# Nanobody variants against a SiaC family protein

The target is a SiaC family regulatory phosphoprotein domain-containing protein.

Target sequence: MLDIPATKTSPRIFFSEESKKLKISGESYPENTFAFFEPVFTWLNTELPNYDQVTIEVNIRYMNSSSTKCLLDIMDMLAEAAEKGSNISAIWYYDPENERSHEIALEFGEDVSIPFIIKPEDQSGQS

Starting nanobody, numbered sequentially rather than by an antibody scheme: EVQLVESGGGLVQPGGSLTLSCAASGFPFSYSRMAWYRQAPGKKRELVAGIKALGTTGYMDSVKGRFTISRDNAKNSVYLQMNSLRAEDTAVYYCARLFGGGKLSRARPDSWGQGTLVTVSS

Backbone model:
Amino acid sequence: MLDIPATKTSPRIFFSEESKKLKISGESYPENTFAFFEPVFTWLNTELPNYDQVTIEVNIRYMNSSSTKCLLDIMDMLAEAAEKGSNISAIWYYDPENERSHEIALEFGEDVSIPFIIKPEDQSGQS
Amino acid sequence: EVQLVESGGGLVQPGGSLTLSCAASGFPFSYSRMAWYRQAPGKKRELVAGIKALGTTGYMDSVKGRFTISRDNAKNSVYLQMNSLRAEDTAVYYCARLFGGGKLSRARPDSWGQGTLVTVSS
Repeated sequence: MLDIPATKTSPRIFFSEESKKLKISGESYPENTFAFFEPVFTWLNTELPNYDQVTIEVNIRYMNSSSTKCLLDIMDMLAEAAEKGSNISAIWYYDPENERSHEIALEFGEDVSIPFIIKPEDQSGQS
Repeated sequence: EVQLVESGGGLVQPGGSLTLSCAASGFPFSYSRMAWYRQAPGKKRELVAGIKALGTTGYMDSVKGRFTISRDNAKNSVYLQMNSLRAEDTAVYYCARLFGGGKLSRARPDSWGQGTLVTVSS
């Protein structure tokens, strides 16, 4: 089971067994980026092969360059799994009021070979 | 800190074999794309073989069928088995961690080892 709570500097990361979705949301500026993302990499290495379908959903407002590198590696592992026959897709949400957020989504979409949908974040249901 | 330490180079006759090893530390090795590059005197460093986190491999055309890249995640190590060696395989071989792009042609090394010399000579 993968469920990492969000902090002010790090995203929430959890895998929903019900929907088969790996969800990453919030902001990512952890001081030790590898230590923060290590459980995600472990899950991808050990648990991803157990699923014939996984969707990754990314909704990150801001991230530093080391977090970007980790997410690129995550997407690369997912793309490799798809090459081996797994049904993998991605949904990347961007903040429509943050042009850099949209640029990052576009850059990720060009780097991966899996189905990759870019959507603006829905602001209507504010909690 | 990322560290990559190559070993296994040496002098070998044409048609011979060598196994190169790369010990890695300081990064999430099991999840990283790794590669071997080589640089012959007076030439640019070139990609020889790559291996992705889940084991997918790729090779340059001139080494296909002769070289095999592999990884052992429990030992944080990458290997290059080189068979049927030729004089043109003489080079310093470097282990690298790759970053970026899902395609090997777009991947960039972000960390290098010091290299290990392979000399193929009769």

All structures and binding effects here are computed, and would need confirming by experiment.

## Trial 1: P28D

Does the P28D variant hold onto the target as well as the starting design?

No, it is predicted to hold on far less well. In the binder's CDR1, P28 rests against target F34, and with aspartate no reliable complex emerges. A charged group is probably a poor partner for that aromatic ring.

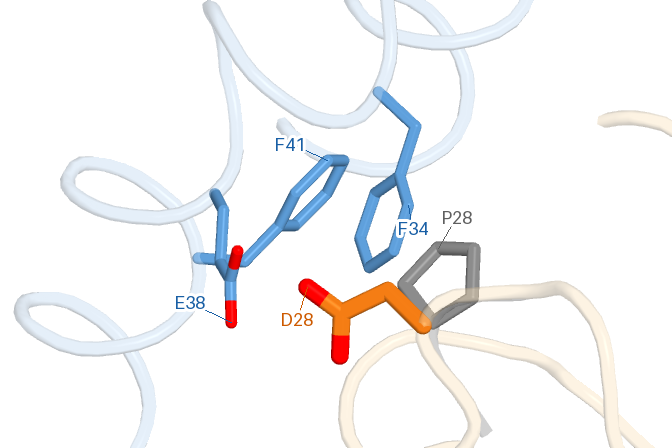
P28D laid onto the earlier pose, with the old side chain gray, the new one orange and target F34, E38 and F41 blue. Dashes in these pictures mark polar contacts in a single prediction; only those that persist from model to model count as bonds in the text.

## Trial 2: P28Q

Would dropping P28Q from the panel mean missing a better binder?

No, predicted binding falls steeply, again without a dependable pose. Glutamine is neutral, so charge alone cannot explain both results. Proline's nonpolar contact with target F34, or its stiffening of the loop, may be what counts.

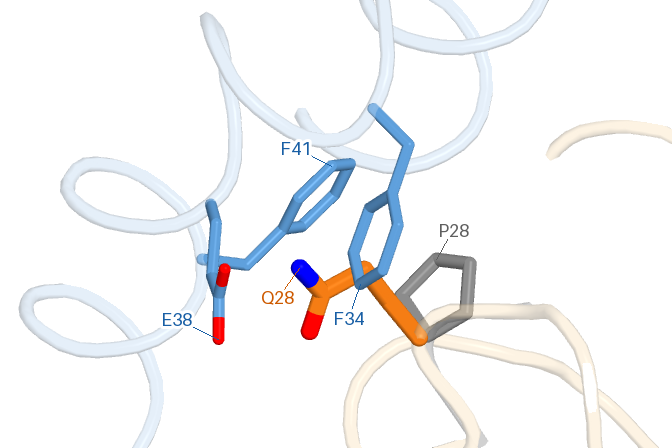
P28Q laid onto the earlier pose beside target F34, E38 and F41.

## Trial 3: F99L/K103R

Does F99L/K103R weaken or strengthen binding?

It greatly weakens predicted binding and leaves the pose uncertain. In CDR3, binder F99 originally lies against target K69, while binder K103 has no consistent partner. This trial alone cannot separate the swaps.

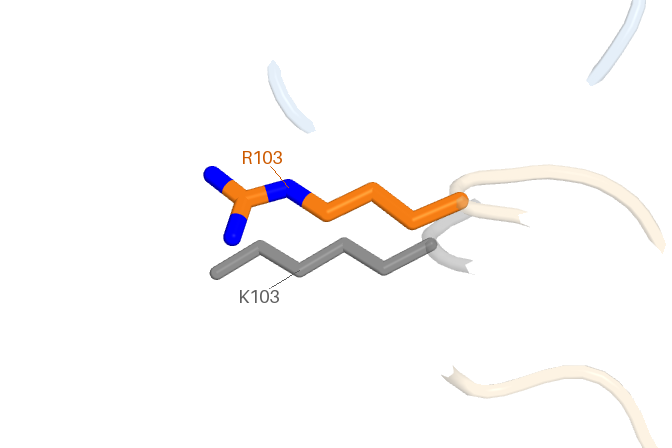
K103R laid onto the earlier pose, with no target residue close enough to draw.

## Trial 4: G101Y

Does G101Y improve recognition of the target?

No, modelled recognition is much worse. Binder G101 only grazes target D76 and D111, and the variant cannot be placed reliably. The loop may need glycine's small size or backbone freedom here.

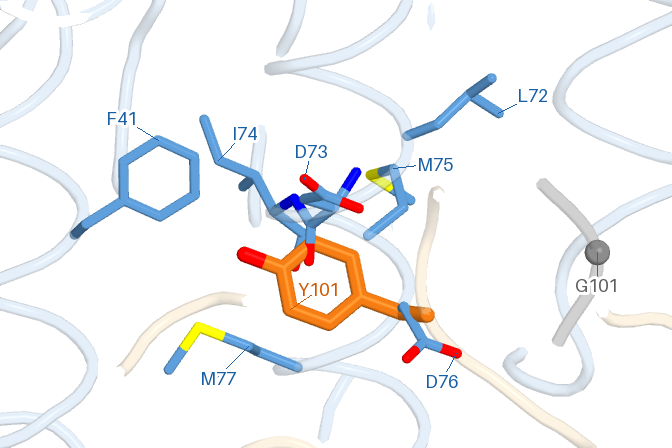
G101Y laid onto the earlier pose near target L72, M75 and D76.

## Trial 5: F99L

Does F99L alone affect binding?

It doesn't appear to: predicted binding is about the same, and the swap is not kept. Leucine still meets target K69 and adds L72, but binder Y31 loses its contact with target N45, and binder R106 its salt bridge to target D111. Since leucine is tolerated, trial 3's decline probably reflects K103R or the combination.

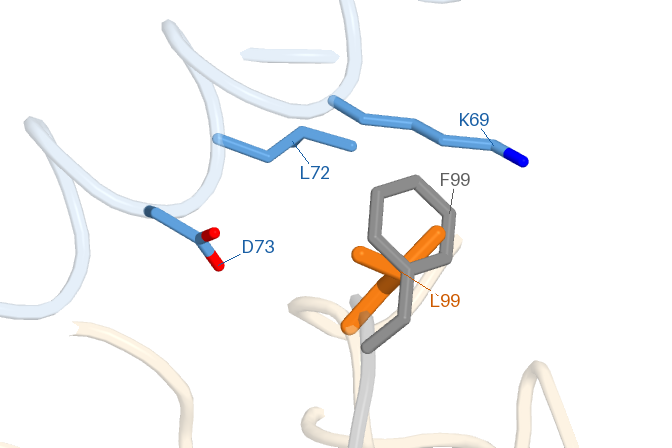
F99L beside target K69, L72 and D73.

## Trial 6: P28Y/G55R

Does P28Y/G55R make this a weaker binder?

Yes, it is predicted to be far weaker, with no trustworthy pose. Beforehand, binder P28 touches target F34, and the backbone of G55 in CDR2 hydrogen-bonds to target E80. Either bulky replacement could distort its loop.

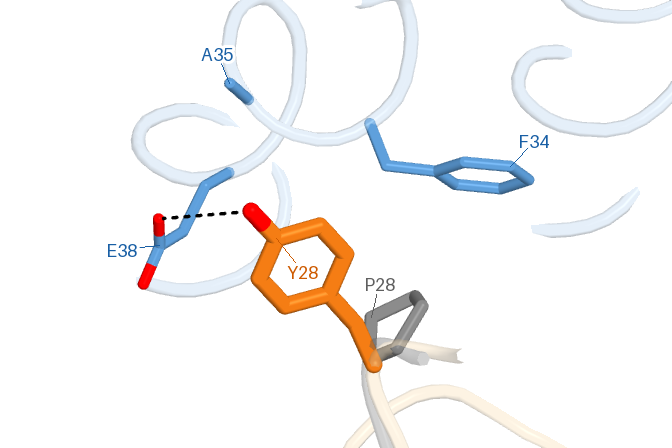
P28Y beside target F34, A35 and E38.

## Trial 7: K52V

Does the K52V variant still grip the target as well as before?

No, its computed grip is much poorer and its placement uncertain. Binder K52 lies along target E80 and forms a salt bridge with E83. Short, uncharged valine presumably cannot serve this acidic stretch of helix.

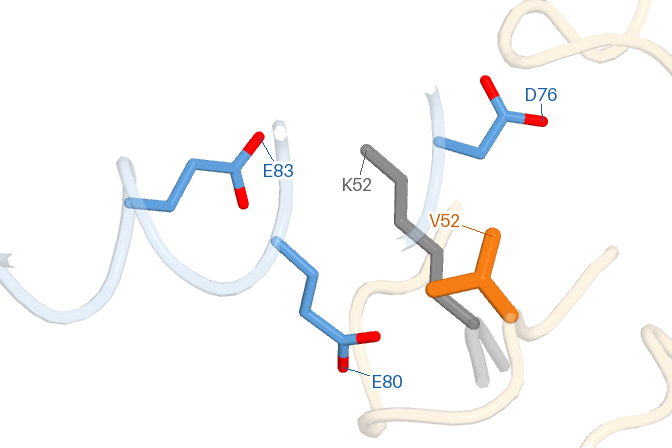
K52V beside target D76, E80 and E83.

## Trial 8: T56Y

Would leaving out T56Y mean overlooking a better binder?

No, binding is expected to decline sharply. Binder T56 nestles against target E80, hydrogen-bonding through both backbone and side chain. Tyrosine gives no convincing complex, perhaps because its ring carries the hydroxyl too far out.

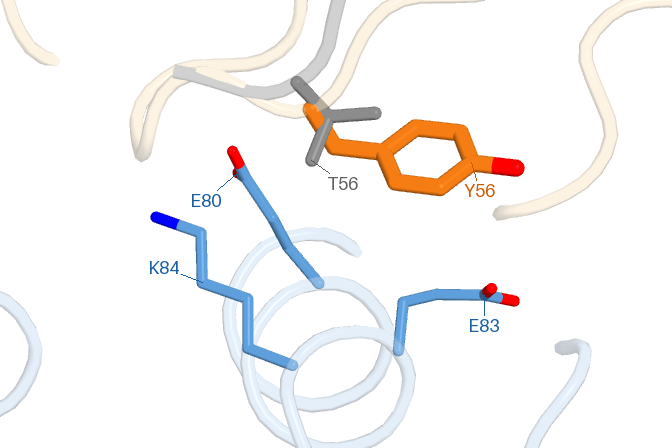
T56Y beside target E80, E83 and K84.

## Trial 9: Y31N

Does Y31N strengthen or weaken binding?

It weakens predicted binding severely, leaving no clear pose. Binder Y31 covers target F41, T42, N45 and M77 and hydrogen-bonds to T42. Asparagine can hydrogen-bond too, but probably lacks the surface to cover this partly hydrophobic patch.

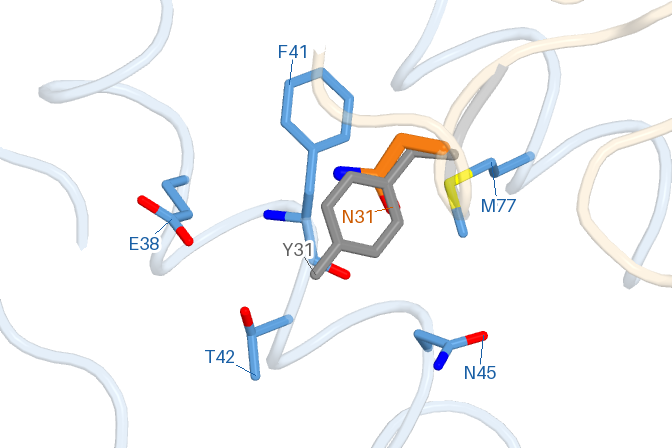
Y31N laid onto the earlier pose near target F41, T42, N45 and M77.

## Trial 10: K52N/T56N

Does K52N/T56N confer better recognition?

No, computed recognition worsens greatly, and the new contacts are unresolved. The swaps remove both the charge that pairs with target E83 and the hydroxyl that bonds to target E80. Either loss could matter.

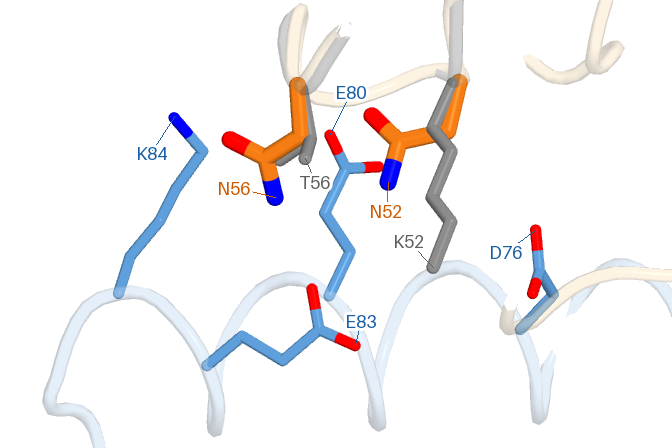
K52N/T56N laid onto the earlier pose near target D76, E80, E83 and K84.

## Trial 11: R106S

Does R106S affect how the nanobody binds?

It seems to: predicted binding weakens. Binder R106 forms a salt bridge with target D111, whereas serine makes no lasting contact. Binder Y31 also loses its hydrogen bond to target T42 and its contact with N45, so the cost may not lie in the salt bridge alone.

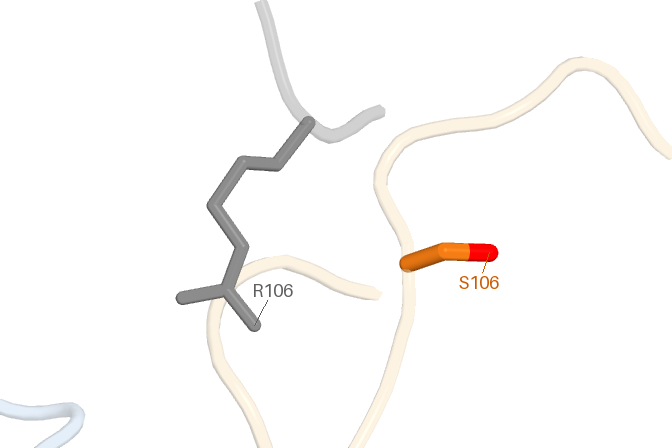
R106S with the old binder laid onto the new pose and no target residue close enough to draw.

## Trial 12: A53F

Does A53F make the nanobody a weaker binder?

Yes, far weaker in the prediction, with no settled pose. Binder A53 sits against target M77 while its backbone hydrogen-bonds to target E80. A phenyl ring may crowd that close approach.

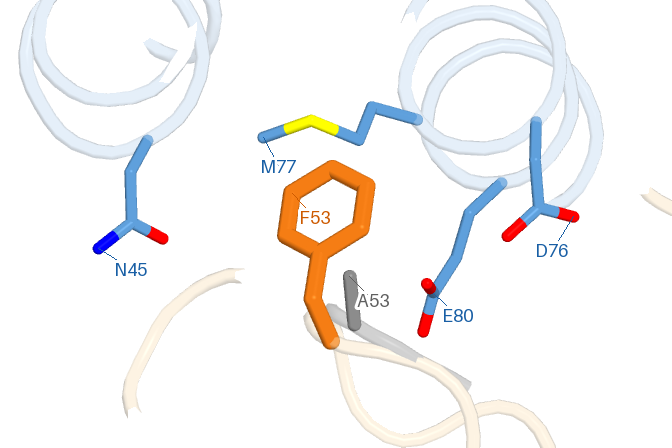
A53F beside target N45, D76, M77 and E80.

## Trial 13: L54W

Does the L54W variant hold onto the target as well as before?

Yes, and it is predicted to hold better, becoming the best design so far. Leucine touches target E80, A81 and K84. Tryptophan gives up K84, keeps the backbone bond to E80 and reaches target L44, N45, L48 and M77, with a hydrogen bond to N45.

Its broad ring spans two helices and offers both nonpolar surface and an NH donor. That plausibly outweighs the lost hydrogen bond between binder Y31 and target T42.

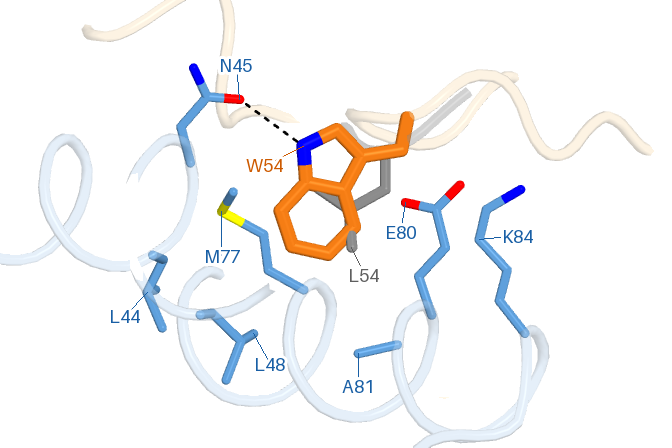
L54W among target L44, N45, L48, M77, E80, A81 and K84.

## Trial 14: S30R/R106L

Would dropping S30R/R106L mean missing a better binder?

Yes, predicted binding improves, and both swaps are carried forward with L54W. Binder position 30 makes no stable contact as serine or arginine. Binder R106 by now only skims target E110 and D111, and leucine just brushes D111. The contacts do not explain the gain, and neither swap can be credited alone.

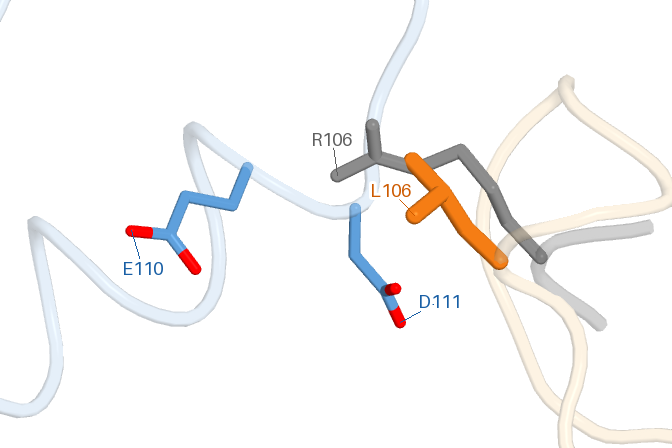
R106L beside target E110 and D111.

## Trial 15: W54N/D110E

Does W54N/D110E weaken or strengthen binding?

Modelled binding is much weaker than in the best design so far, and the pose is doubtful. Binder W54 contacts target L44, N45, M77, E80 and A81, while binder D110 forms a salt bridge with target K69. Asparagine offers less surface, and the longer glutamate may misplace the charge, but their effects cannot be separated.

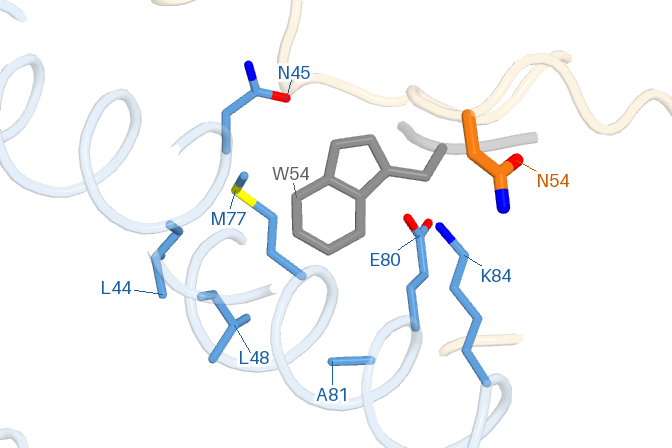
W54N near target L44, N45, M77, E80 and A81.

## Trial 16: G102K

Does G102K improve recognition of the target?

Yes, predicted recognition improves, and the swap joins the best design so far. Glycine's backbone hydrogen bond with target D111 gives way to lysine's contacts with target E110 and V112. Binder W54 also settles against target N45, and binder R97 gains a salt bridge to target D73. A long, positive side chain plausibly suits this acidic target loop, though the gains elsewhere may contribute.

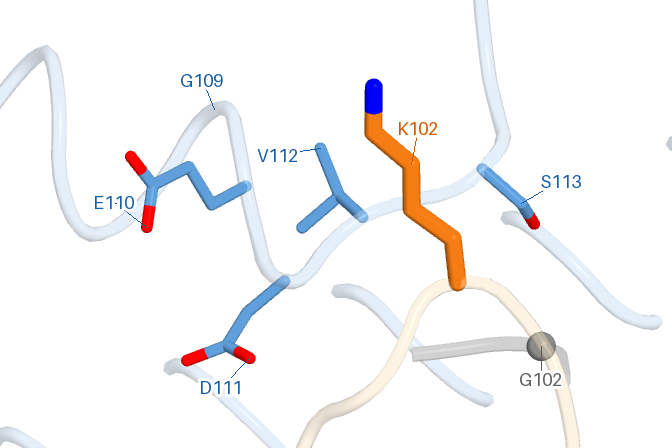
G102K near target E110, D111 and V112, with the old binder laid onto the new pose.

## Trial 17: G101T

Does G101T have any effect on binding?

It seems to: computed binding weakens. In the best design so far, binder G101 hydrogen-bonds through its backbone to target D111. Threonine instead leans on target M75, D76 and V112, and binder K102 loses touch with V112. As with tyrosine, a side chain here may disturb the loop's fit.

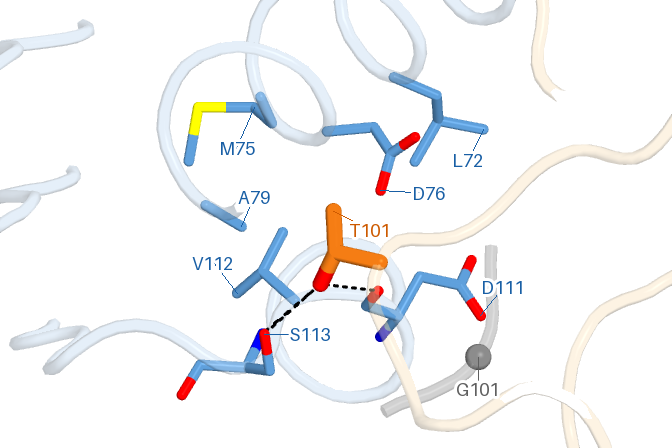
G101T near target M75, D76, D111 and V112, with the old binder laid onto the new pose.

## Trial 18: R33Y/D110L

Does R33Y/D110L make this a weaker binder?

Yes, it is expected to be far weaker, and no credible complex forms. Binder R33 pairs with target D76, and binder D110 with target K69. Neutral replacements cannot make these salt bridges, a likely cause, though each swap's share is unknown.

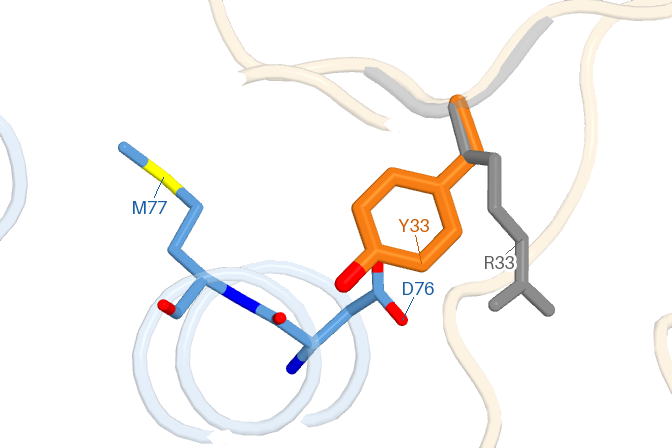
R33Y laid onto the earlier pose beside target D76 and M77.

## Which design ranks highest?

The overall best carries S30R/L54W/G102K/R106L. It is predicted to bind far better than the start, with a confidently modelled interface.

Final sequence: EVQLVESGGGLVQPGGSLTLSCAASGFPFRYSRMAWYRQAPGKKRELVAGIKAWGTTGYMDSVKGRFTISRDNAKNSVYLQMNSLRAEDTAVYYCARLFGGKKLSLARPDSWGQGTLVTVSS

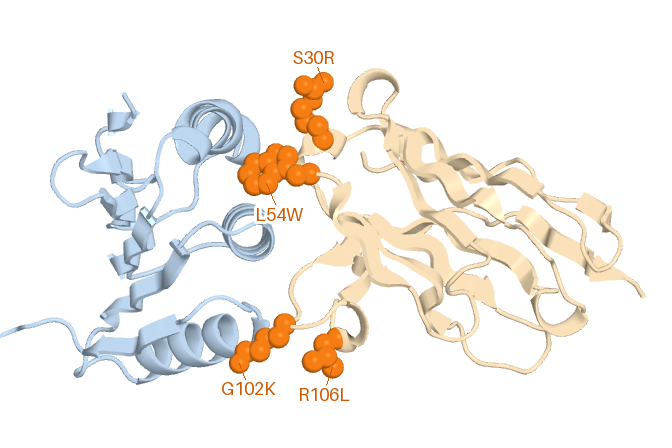
The final complex, with the target pale blue, the binder pale orange and side chains that differ from the start as orange spheres.

## What does this target want from a binder?

The predictions favor aromatic side chains at binder positions 31 and 54, covering the target's helical surface around F41, L44 and M77, with proline at 28 against target F34. Either phenylalanine or leucine serves at binder position 99.

They also favor complementary charges. Binder R33, K52, R97 and R108 form salt bridges with the target's acidic D73, D76, E83 and D111 as a group, binder K102 lies against the acidic loop, and binder D110 pairs with target K69. Of these binder positions, only 52 and 102 are tested singly.

Small residues appear best where the binder's backbone makes hydrogen bonds: A53, G55 and T56 around target E80, and G101 beside target D111. The predictions argue against adding bulk at those positions, replacing P28, shrinking the aromatics at 31 and 54, or neutralizing the final design's salt bridges.